# Mutations in a nanobody directed at an ArsR family transcriptional regulator

The target is an ArsR family transcriptional regulator, with the sequence: MLPLLGEDHSANSSYSAGKSPDPVTMKLTRTDKKILDVLQHDSGVTNVELAERVGLSASPCLRRVKQLEAAGLISGYVALLDRRKAKLDLLAYVEVAVDRHNEAAAEAFKEAILREPMVVGCHAMTGSYDYLLRVVAPNLDAYAEFTMKRLLKMPAVKDIQSSFVLETIKDSTALPLDYLE

The starting binder is a nanobody (VHH), with the sequence: QVQLVETGGGLVQPGGSLRLSCTASGFTISDYWMNWVRQAPGKGLEWLSGIRPDDGSPSYADSVKGRFTISRDNAKNTLYLQMNSLQPDDTAVYFCAREGFDDDGGIPRYKIYWGQGTQVTVSS

Modelled complex:
Amino acid sequence: MLPLLGEDHSANSSYSAGKSPDPVTMKLTRTDKKILDVLQHDSGVTNVELAERVGLSASPCLRRVKQLEAAGLISGYVALLDRRKAKLDLLAYVEVAVDRHNEAAAEAFKEAILREPMVVGCHAMTGSYDYLLRVVAPNLDAYAEFTMKRLLKMPAVKDIQSSFVLETIKDSTALPLDYLE
Amino acid sequence: QVQLVETGGGLVQPGGSLRLSCTASGFTISDYWMNWVRQAPGKGLEWLSGIRPDDGSPSYADSVKGRFTISRDNAKNTLYLQMNSLQPDDTAVYFCAREGFDDDGGIPRYKIYWGQGTQVTVSS
Repeated sequence: MLPLLGEDHSANSSYSAGKSPDPVTMKLTRTDKKILDVLQHDSGVTNVELAERVGLSASPCLRRVKQLEAAGLISGYVALLDRRKAKLDLLAYVEVAVDRHNEAAAEAFKEAILREPMVVGCHAMTGSYDYLLRVVAPNLDAYAEFTMKRLLKMPAVKDIQSSFVLETIKDSTALPLDYLE
Repeated sequence: QVQLVETGGGLVQPGGSLRLSCTASGFTISDYWMNWVRQAPGKGLEWLSGIRPDDGSPSYADSVKGRFTISRDNAKNTLYLQMNSLQPDDTAVYFCAREGFDDDGGIPRYKIYWGQGTQVTVSS
């Protein structure tokens, strides 16, 4: 299994292991939380290793993992890449103002963002700007070219403003599991 | 205070030429990327040309390469766009834009300052 690195979030569900005549329900157990915690920090473990660490035999462990995946609590698995070894030395957070009176153009903006490989995150925000982008680039010249030639060209865009990351102090994919029931 | 004022727009027939000027104040244009950007009716912003800080190397969008020439006069603090072989598709509001870090005394941000724009209409 490969680790999950995205900013995306999954929904929770419950599971019952009992064999009763009632419909099977899923409720998260302490063991399920252990499975989730191991996998969100290192999903390179084998199923046998995972089962051993959480106190299950291999077959029930695999079923539990599949159930967590089917429920969408485990939303996926990805490799983590080192941005700088990928030659993407610049990381910027870009505030974008759009013309809100043109709803069709605002939807087209979202579609354009989804097609941009240098944009690795996009959130609709409260405040003076409408969207916050997370942008990676090799250097400032490539960033400037992206903003002038591609970002400003997108539908509804009125203005942009960028803040460059000087140091990444924390960038965790792990979520606190205390609020799961 | 950063200001950019575009002049030189107007009505021109297809095949004609215009020269746009952008007079800058509150900063030295050779310290920043200086750009020309246009917005046609109902369309988004389209970058046309830019001039690098320091050495003044120009760059052009494919759509205008060979027809438009960007230049600057550092002594007058003025950016120019010479537009030749104009066609109806070149009808737009043309903006001068300064790109770079904002040093107006606040927290430095990478920002674009815009002029008010000048209308260019290509019509017979």

All structures and binding effects described here are computed rather than measured. Residues are numbered sequentially along each chain, not by an antibody scheme.

The site on the target combines a helical face, from Leu140 to Lys153, with a strand surface formed by Lys158 to Phe164 and Glu95. On the helical face, target Met148 touches binder Asn35, Trp47, Glu99 and Ile112, while target Leu152 meets binder Leu45, Ile112 and Trp114. Binder Glu99 also hydrogen bonds to target Thr147, and Arg52 in CDR2 pairs with target Asp141. The binder's CDR3 loop reaches the strands through Phe101, Arg109, Tyr110 and Ile112.

Each trial mutates the best design so far, called the template, and is compared with it. The starting nanobody is the first template.

Trial 1. The variant with Tyr110 to Arg and Ile112 to Ala is predicted to be a weaker binder than the template. Binder Tyr110 lies against target Leu140, Tyr143, Ser162 and Phe164, and binder Ile112 against target Met148, Leu152 and Ile160. The variant has no reliable placement on the target. Adding charge to one largely nonpolar patch and removing bulk from another could each be responsible. Neither mutation is kept.

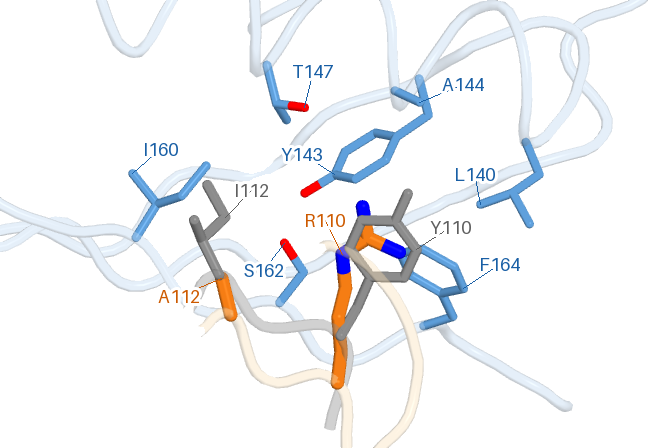
Tyr110 to Arg and Ile112 to Ala (old side chains gray, new orange) overlaid on the template's pose, with target residues in blue, including Tyr143, Ile160 and Phe164. These views use one predicted model apiece and draw its polar contacts as dashes; a bond that most other predictions lack is treated as absent in the text.

Trial 2. If Arg109 to Asp goes ahead, the template is expected to remain the better binder. This CDR3 arginine forms a salt bridge with target Glu95 and rests against target Gln161. The variant's pose is uncertain, but a short acidic side chain would give up that bridge and might repel Glu95. Arg109 stays.

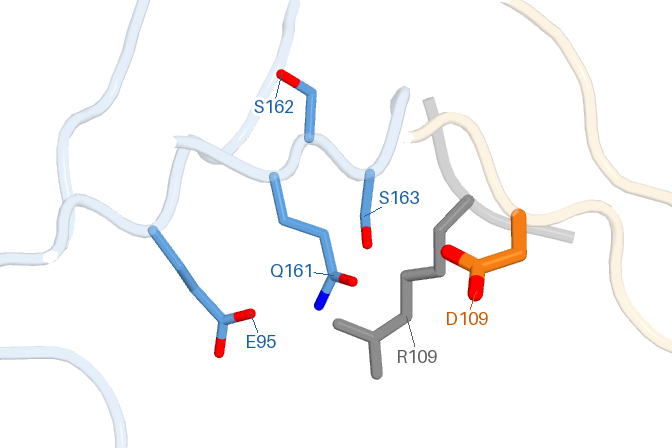
Arg109 to Asp overlaid on the template's pose, near target Glu95 and Gln161.

Trial 3. Our model estimates that Asn35 to Leu with Tyr110 to Lys diminishes binding. Asn35, in CDR1, touches target Met148 in the template, and no dependable contacts emerge for either replacement. Lysine probably substitutes poorly for a ring beside target Tyr143 and Phe164, although its effect cannot be separated from that of the leucine. Both are discarded.

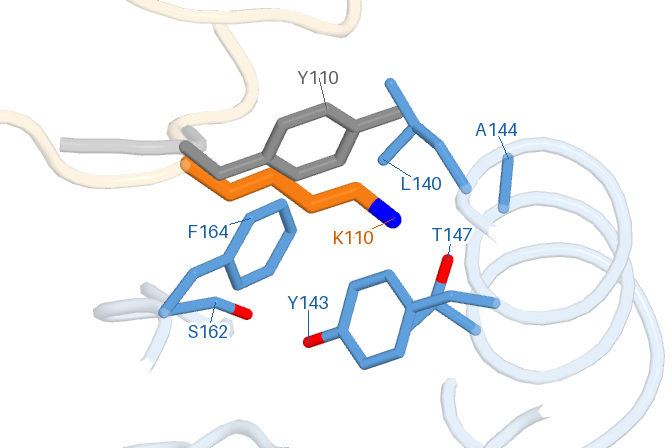
Tyr110 to Lys overlaid on the template's pose, near target Leu140, Tyr143 and Phe164.

Trial 4. All told, the Tyr110 to Ala variant is predicted to bind more weakly, and it cannot be placed with confidence. Binder Tyr110 shares a backbone hydrogen bond with target Ser162, which alanine could in principle preserve. The loss therefore suggests that the side chain itself matters, probably by covering target Leu140, Tyr143 and Phe164. The tyrosine is retained.

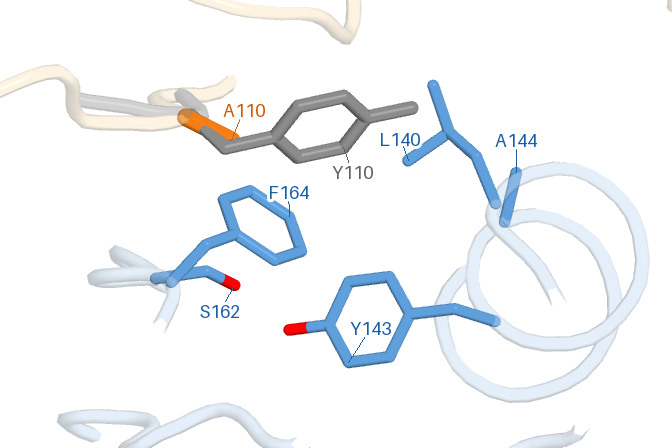
Tyr110 to Ala beside target Leu140, Tyr143, Ser162 and Phe164.

Trial 5. Once Arg109 to Tyr is in the sequence, predicted affinity is about unchanged. Tyrosine loses the salt bridge to target Glu95 but still touches target Gln161, which binder Lys111 now also contacts. The bridge thus appears dispensable when other packing is available, so the earlier aspartate may have suffered from its charge or short reach. The template is not replaced.

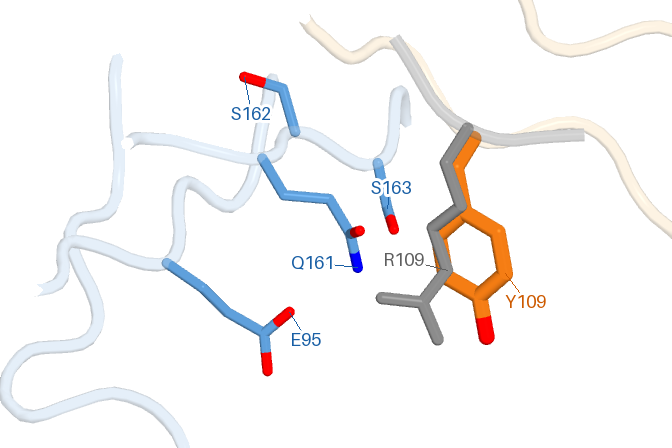
Arg109 to Tyr beside target Glu95, Gln161 and Ser163.

Trial 6. According to the structural model, Phe101 to Tyr with Ile112 to Leu decreases binding. In the template, Phe101 of CDR3 meets target Phe164, and binder Ile112 sits between helix and strand. One mutation merely adds a hydroxyl and the other moves a branch point, yet no trustworthy pose results. The contacts do not reveal which is at fault, and both are dropped.

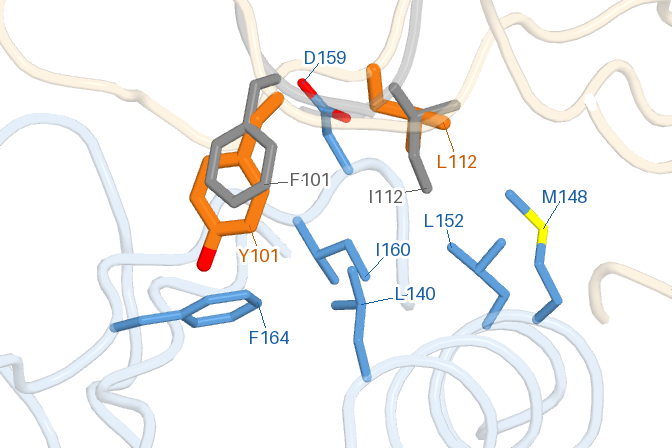
Ile112 to Leu and Phe101 to Tyr overlaid on the template's pose, near target Leu152, Ile160 and Phe164.

Trial 7. The Arg52 to Lys variant is essentially no different from the template in computed binding. Lysine preserves the salt bridge from CDR2 to target Asp141, and binder Lys111 again picks up target Gln161. A positive charge on a long side chain seems to serve here, with or without arginine's guanidinium group. Arg52 remains in the template.

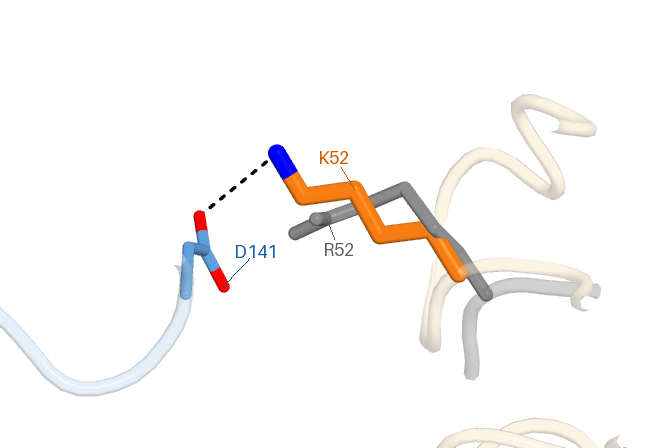
Arg52 to Lys beside target Asp141.

Trial 8. If Glu99 to Asp is made, the template is predicted to bind better than the variant. Glu99, in CDR3, hydrogen bonds to target Thr147 and lies against target Met148. Aspartate keeps the charge but is one methylene shorter, so it may fall short of these partners, although the pose is too uncertain to confirm this. The mutation is set aside.

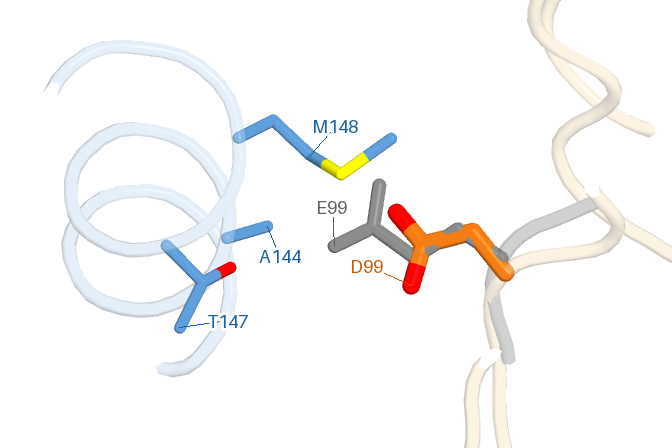
Glu99 to Asp beside target Ala144, Thr147 and Met148.

Trial 9. Our model estimates that Glu99 to His with Ile112 to Tyr weakens binding. Both original binder residues touch target Met148, so the mutations bring two rings to the same part of the helical face. Crowding or loss of the glutamate's bond to target Thr147 could contribute, but without a credible pose or separate tests neither mutation can be blamed. The template stands.

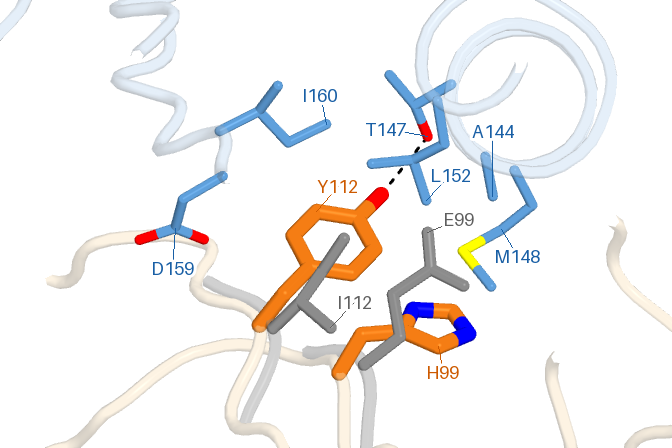
Ile112 to Tyr and Glu99 to His beside target Thr147, Met148, Leu152 and Ile160.

Trial 10. All told, the Ile112 to Trp variant binds more weakly in the prediction, with no well-defined pose. Tryptophan is largely nonpolar, like target Met148, Leu152 and Ile160 around the original isoleucine. Its broad, rigid indole may simply be the wrong shape for that space. It is not carried forward.

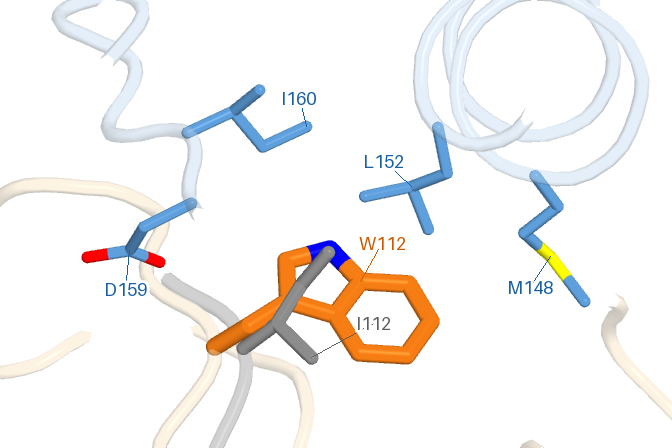
Ile112 to Trp beside target Met148, Leu152 and Ile160.

Trial 11. Once Glu99 to Leu and Ile112 to Tyr are in the sequence, predicted affinity is far higher. Leu99 rests on target Ala144, while Tyr112 keeps the contacts with target Leu152 and Ile160 and takes over hydrogen bonding to target Thr147. Target Met148 loses binder positions 35, 99 and 112 but gains Trp33. Binder Arg109 adds a hydrogen bond to target Ser163, and binder Lys111 reaches target Gln161. Plausibly, tyrosine satisfies Thr147 while leucine avoids burying a charge. Trial 9 differs only by histidine at 99, so leucine is the favored partner for Tyr112, but neither mutation is tested alone. This variant becomes the template.

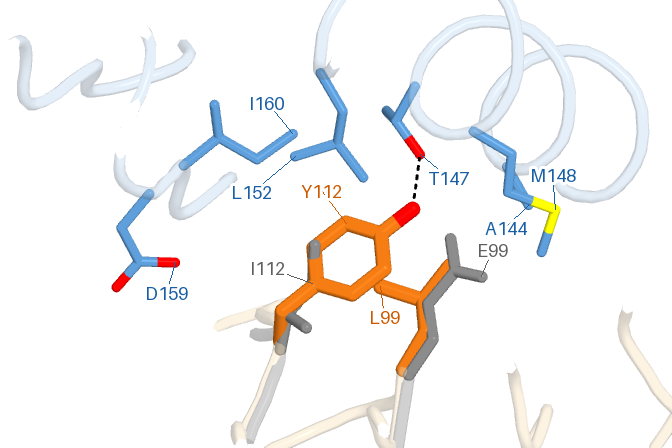
Ile112 to Tyr and Glu99 to Leu beside target Ala144, Thr147, Leu152 and Ile160.

Trial 12. According to the structural model, Trp33 to Phe with Tyr110 to Val greatly decreases binding. Trp33, in CDR1, covers target Ala144 and Met148 in the template, and both mutations shrink side chains that supply packing. The variant has no reliable pose. The result agrees with the earlier losses on replacing Tyr110, although Phe33 may share responsibility. Neither is adopted.

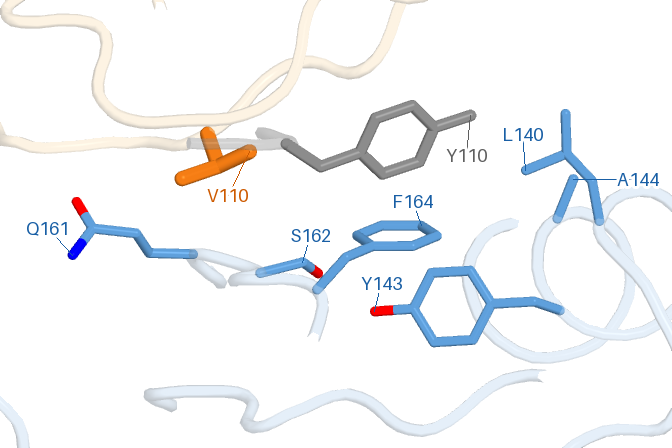
Tyr110 to Val beside target Leu140, Tyr143, Ser162 and Phe164.

Trial 13. The Ile107 to Pro variant is predicted to be a stronger binder than the template. Neither residue at this CDR3 position makes a persistent contact with the target, so contacts do not explain the gain. Proline restricts the backbone and might help hold the loop in its binding shape. The variant becomes the template, carrying Leu99, Pro107 and Tyr112.

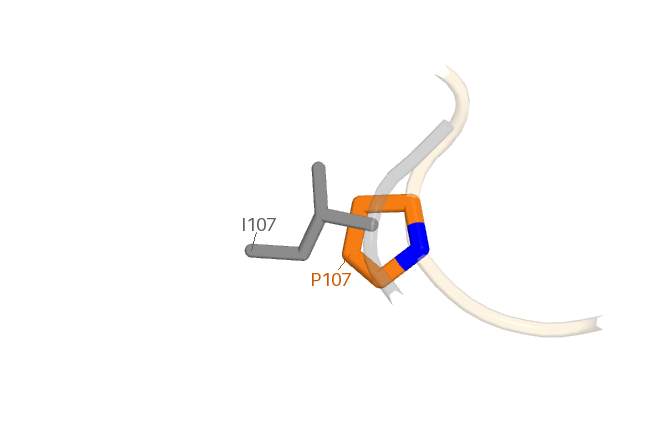
Ile107 to Pro, with no target residue near enough to be drawn.

Trial 14. If Tyr112 to Lys goes ahead, the template is expected to be by far the better binder. The tyrosine both hydrogen bonds to target Thr147 and lies against target Leu152 and Ile160. The variant's contacts are unresolved, but a flexible, charged lysine probably cannot reproduce that combination in such nonpolar surroundings. Tyr112 stays.

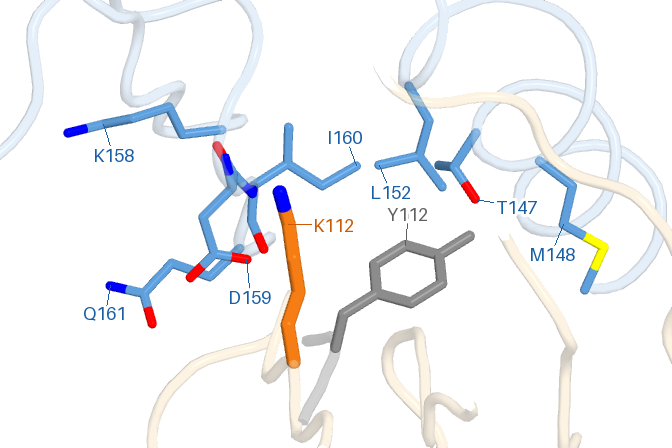
Tyr112 to Lys overlaid on the template's pose, near target Thr147, Leu152 and Ile160.

Trial 15. Our model estimates that Trp33 to Tyr with Lys111 to Arg diminishes binding. Tyr33 still touches target Ala144 and Met148. Arg111, in CDR3, keeps the contact with target Gln161, adds a hydrogen bond to it and forms a salt bridge with target Asp159. These contacts do not account for the loss. A smaller ring at 33, or the cost of stripping water from the new charge pair, might outweigh the added bonds. The template is kept.

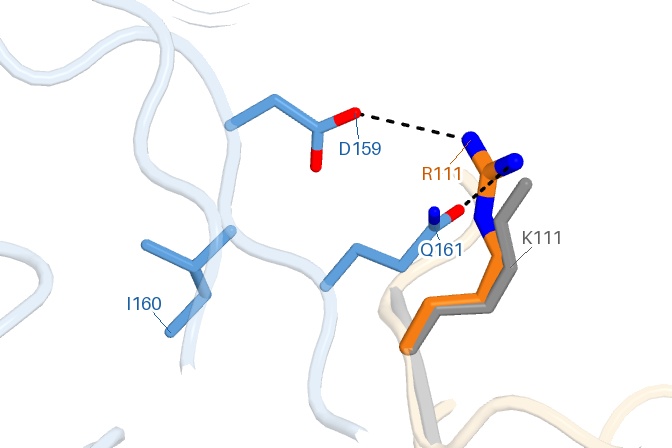
Lys111 to Arg beside target Asp159, Ile160 and Gln161.

Trial 16. All told, the variant with Arg109 to Glu and Tyr112 to Ile is computed to bind far more weakly. No convincing pose is found. Glutamate replaces a residue bonded to target Glu95 and Ser163 with one that may repel Glu95. Isoleucine restores the starting residue, but with Leu99 present neither side chain can hydrogen bond to target Thr147. Either change could be costly, and both are rejected.

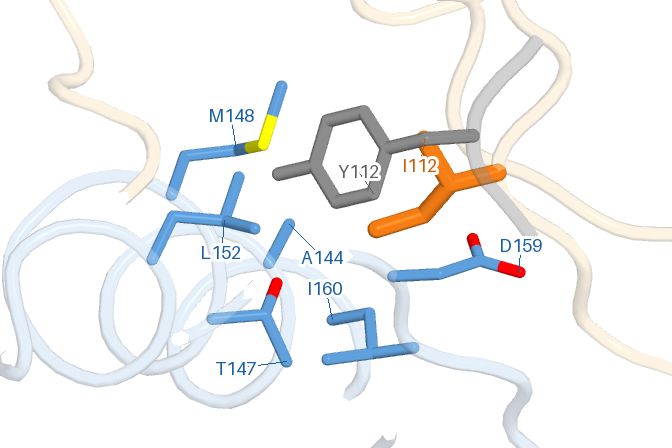
Tyr112 to Ile beside target Thr147, Met148, Leu152 and Ile160.

Trial 17. Once Tyr112 to Pro is in the sequence, modelled affinity is much lower and the binding geometry is uncertain. Proline has no hydroxyl for target Thr147, offers little reach toward target Leu152 and Ile160, and may distort the backbone. Unlike the proline at binder position 107, it displaces a side chain that engages the target. The template is unchanged.

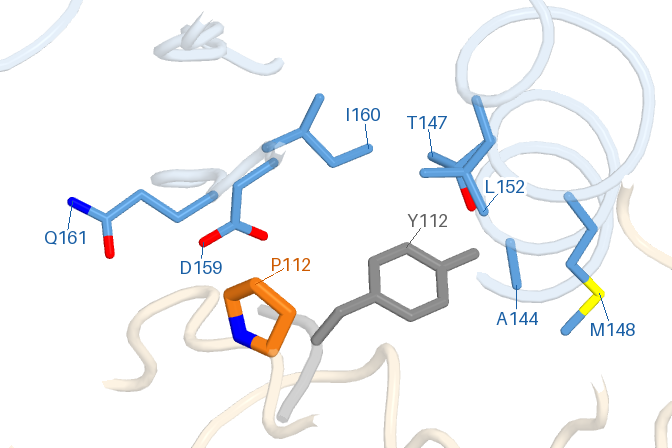
Tyr112 to Pro overlaid on the template's pose, near target Thr147, Leu152 and Ile160.

Trial 18. According to the structural model, Leu99 to Tyr with Lys111 to Leu sharply decreases binding. Tyrosine may be too bulky where binder Leu99 meets target Ala144, and leucine may suit the polar target Gln161 less well than lysine does. The variant cannot be placed reliably, and the two effects are not separable. Neither mutation is kept.

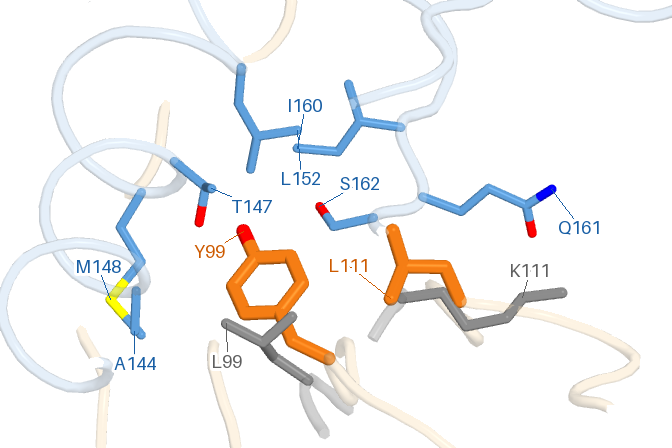
Leu99 to Tyr and Lys111 to Leu overlaid on the template's pose, near target Ala144, Thr147 and Gln161.

The best design overall comes from trial 13 and combines Glu99 to Leu, Ile107 to Pro and Ile112 to Tyr. It is predicted to bind far better than the starting nanobody, with moderate confidence in the modelled interface.

Its sequence is: QVQLVETGGGLVQPGGSLRLSCTASGFTISDYWMNWVRQAPGKGLEWLSGIRPDDGSPSYADSVKGRFTISRDNAKNTLYLQMNSLQPDDTAVYFCARLGFDDDGGPPRYKYYWGQGTQVTVSS

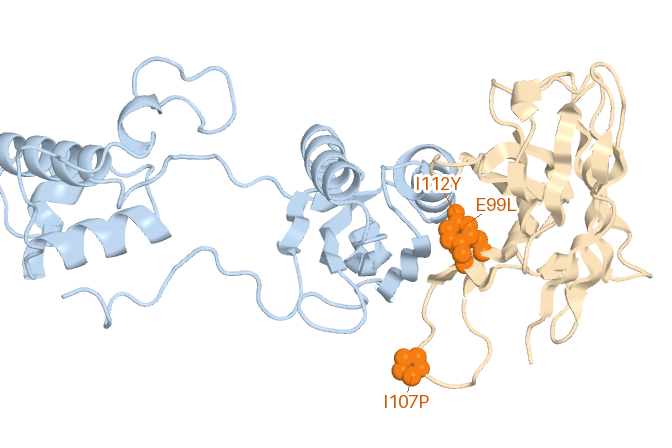
The final complex, with the target pale blue, the binder pale orange and the side chains that differ from the start as orange spheres.

Against this target, the predictions favor a binder whose CDR3 spans the helical face and the strand with two tyrosines. Tyr110 covers target Leu140, Tyr143 and Phe164 while its backbone pairs with target Ser162. Tyr112 lies against target Leu152 and Ile160 and hydrogen bonds to target Thr147. It is favored together with a medium-sized nonpolar residue, leucine, at binder position 99, facing target Ala144. Proline at 107 helps without a steady contact.

Around this core, the favored design keeps Trp33 and Trp47 on target Met148, Leu45 and Trp114 on target Leu152, Phe101 on target Phe164 and Lys111 on target Gln161, although none of these is tested alone. In the starting background, binder position 52 accepts arginine or lysine opposite target Asp141, and position 109 accepts arginine or tyrosine. The predictions argue against an acidic residue at 109, removal of the ring at 110, lysine, proline or tryptophan at 112, and aspartate or histidine at 99. Additional polar bonds do not by themselves ensure stronger predicted binding.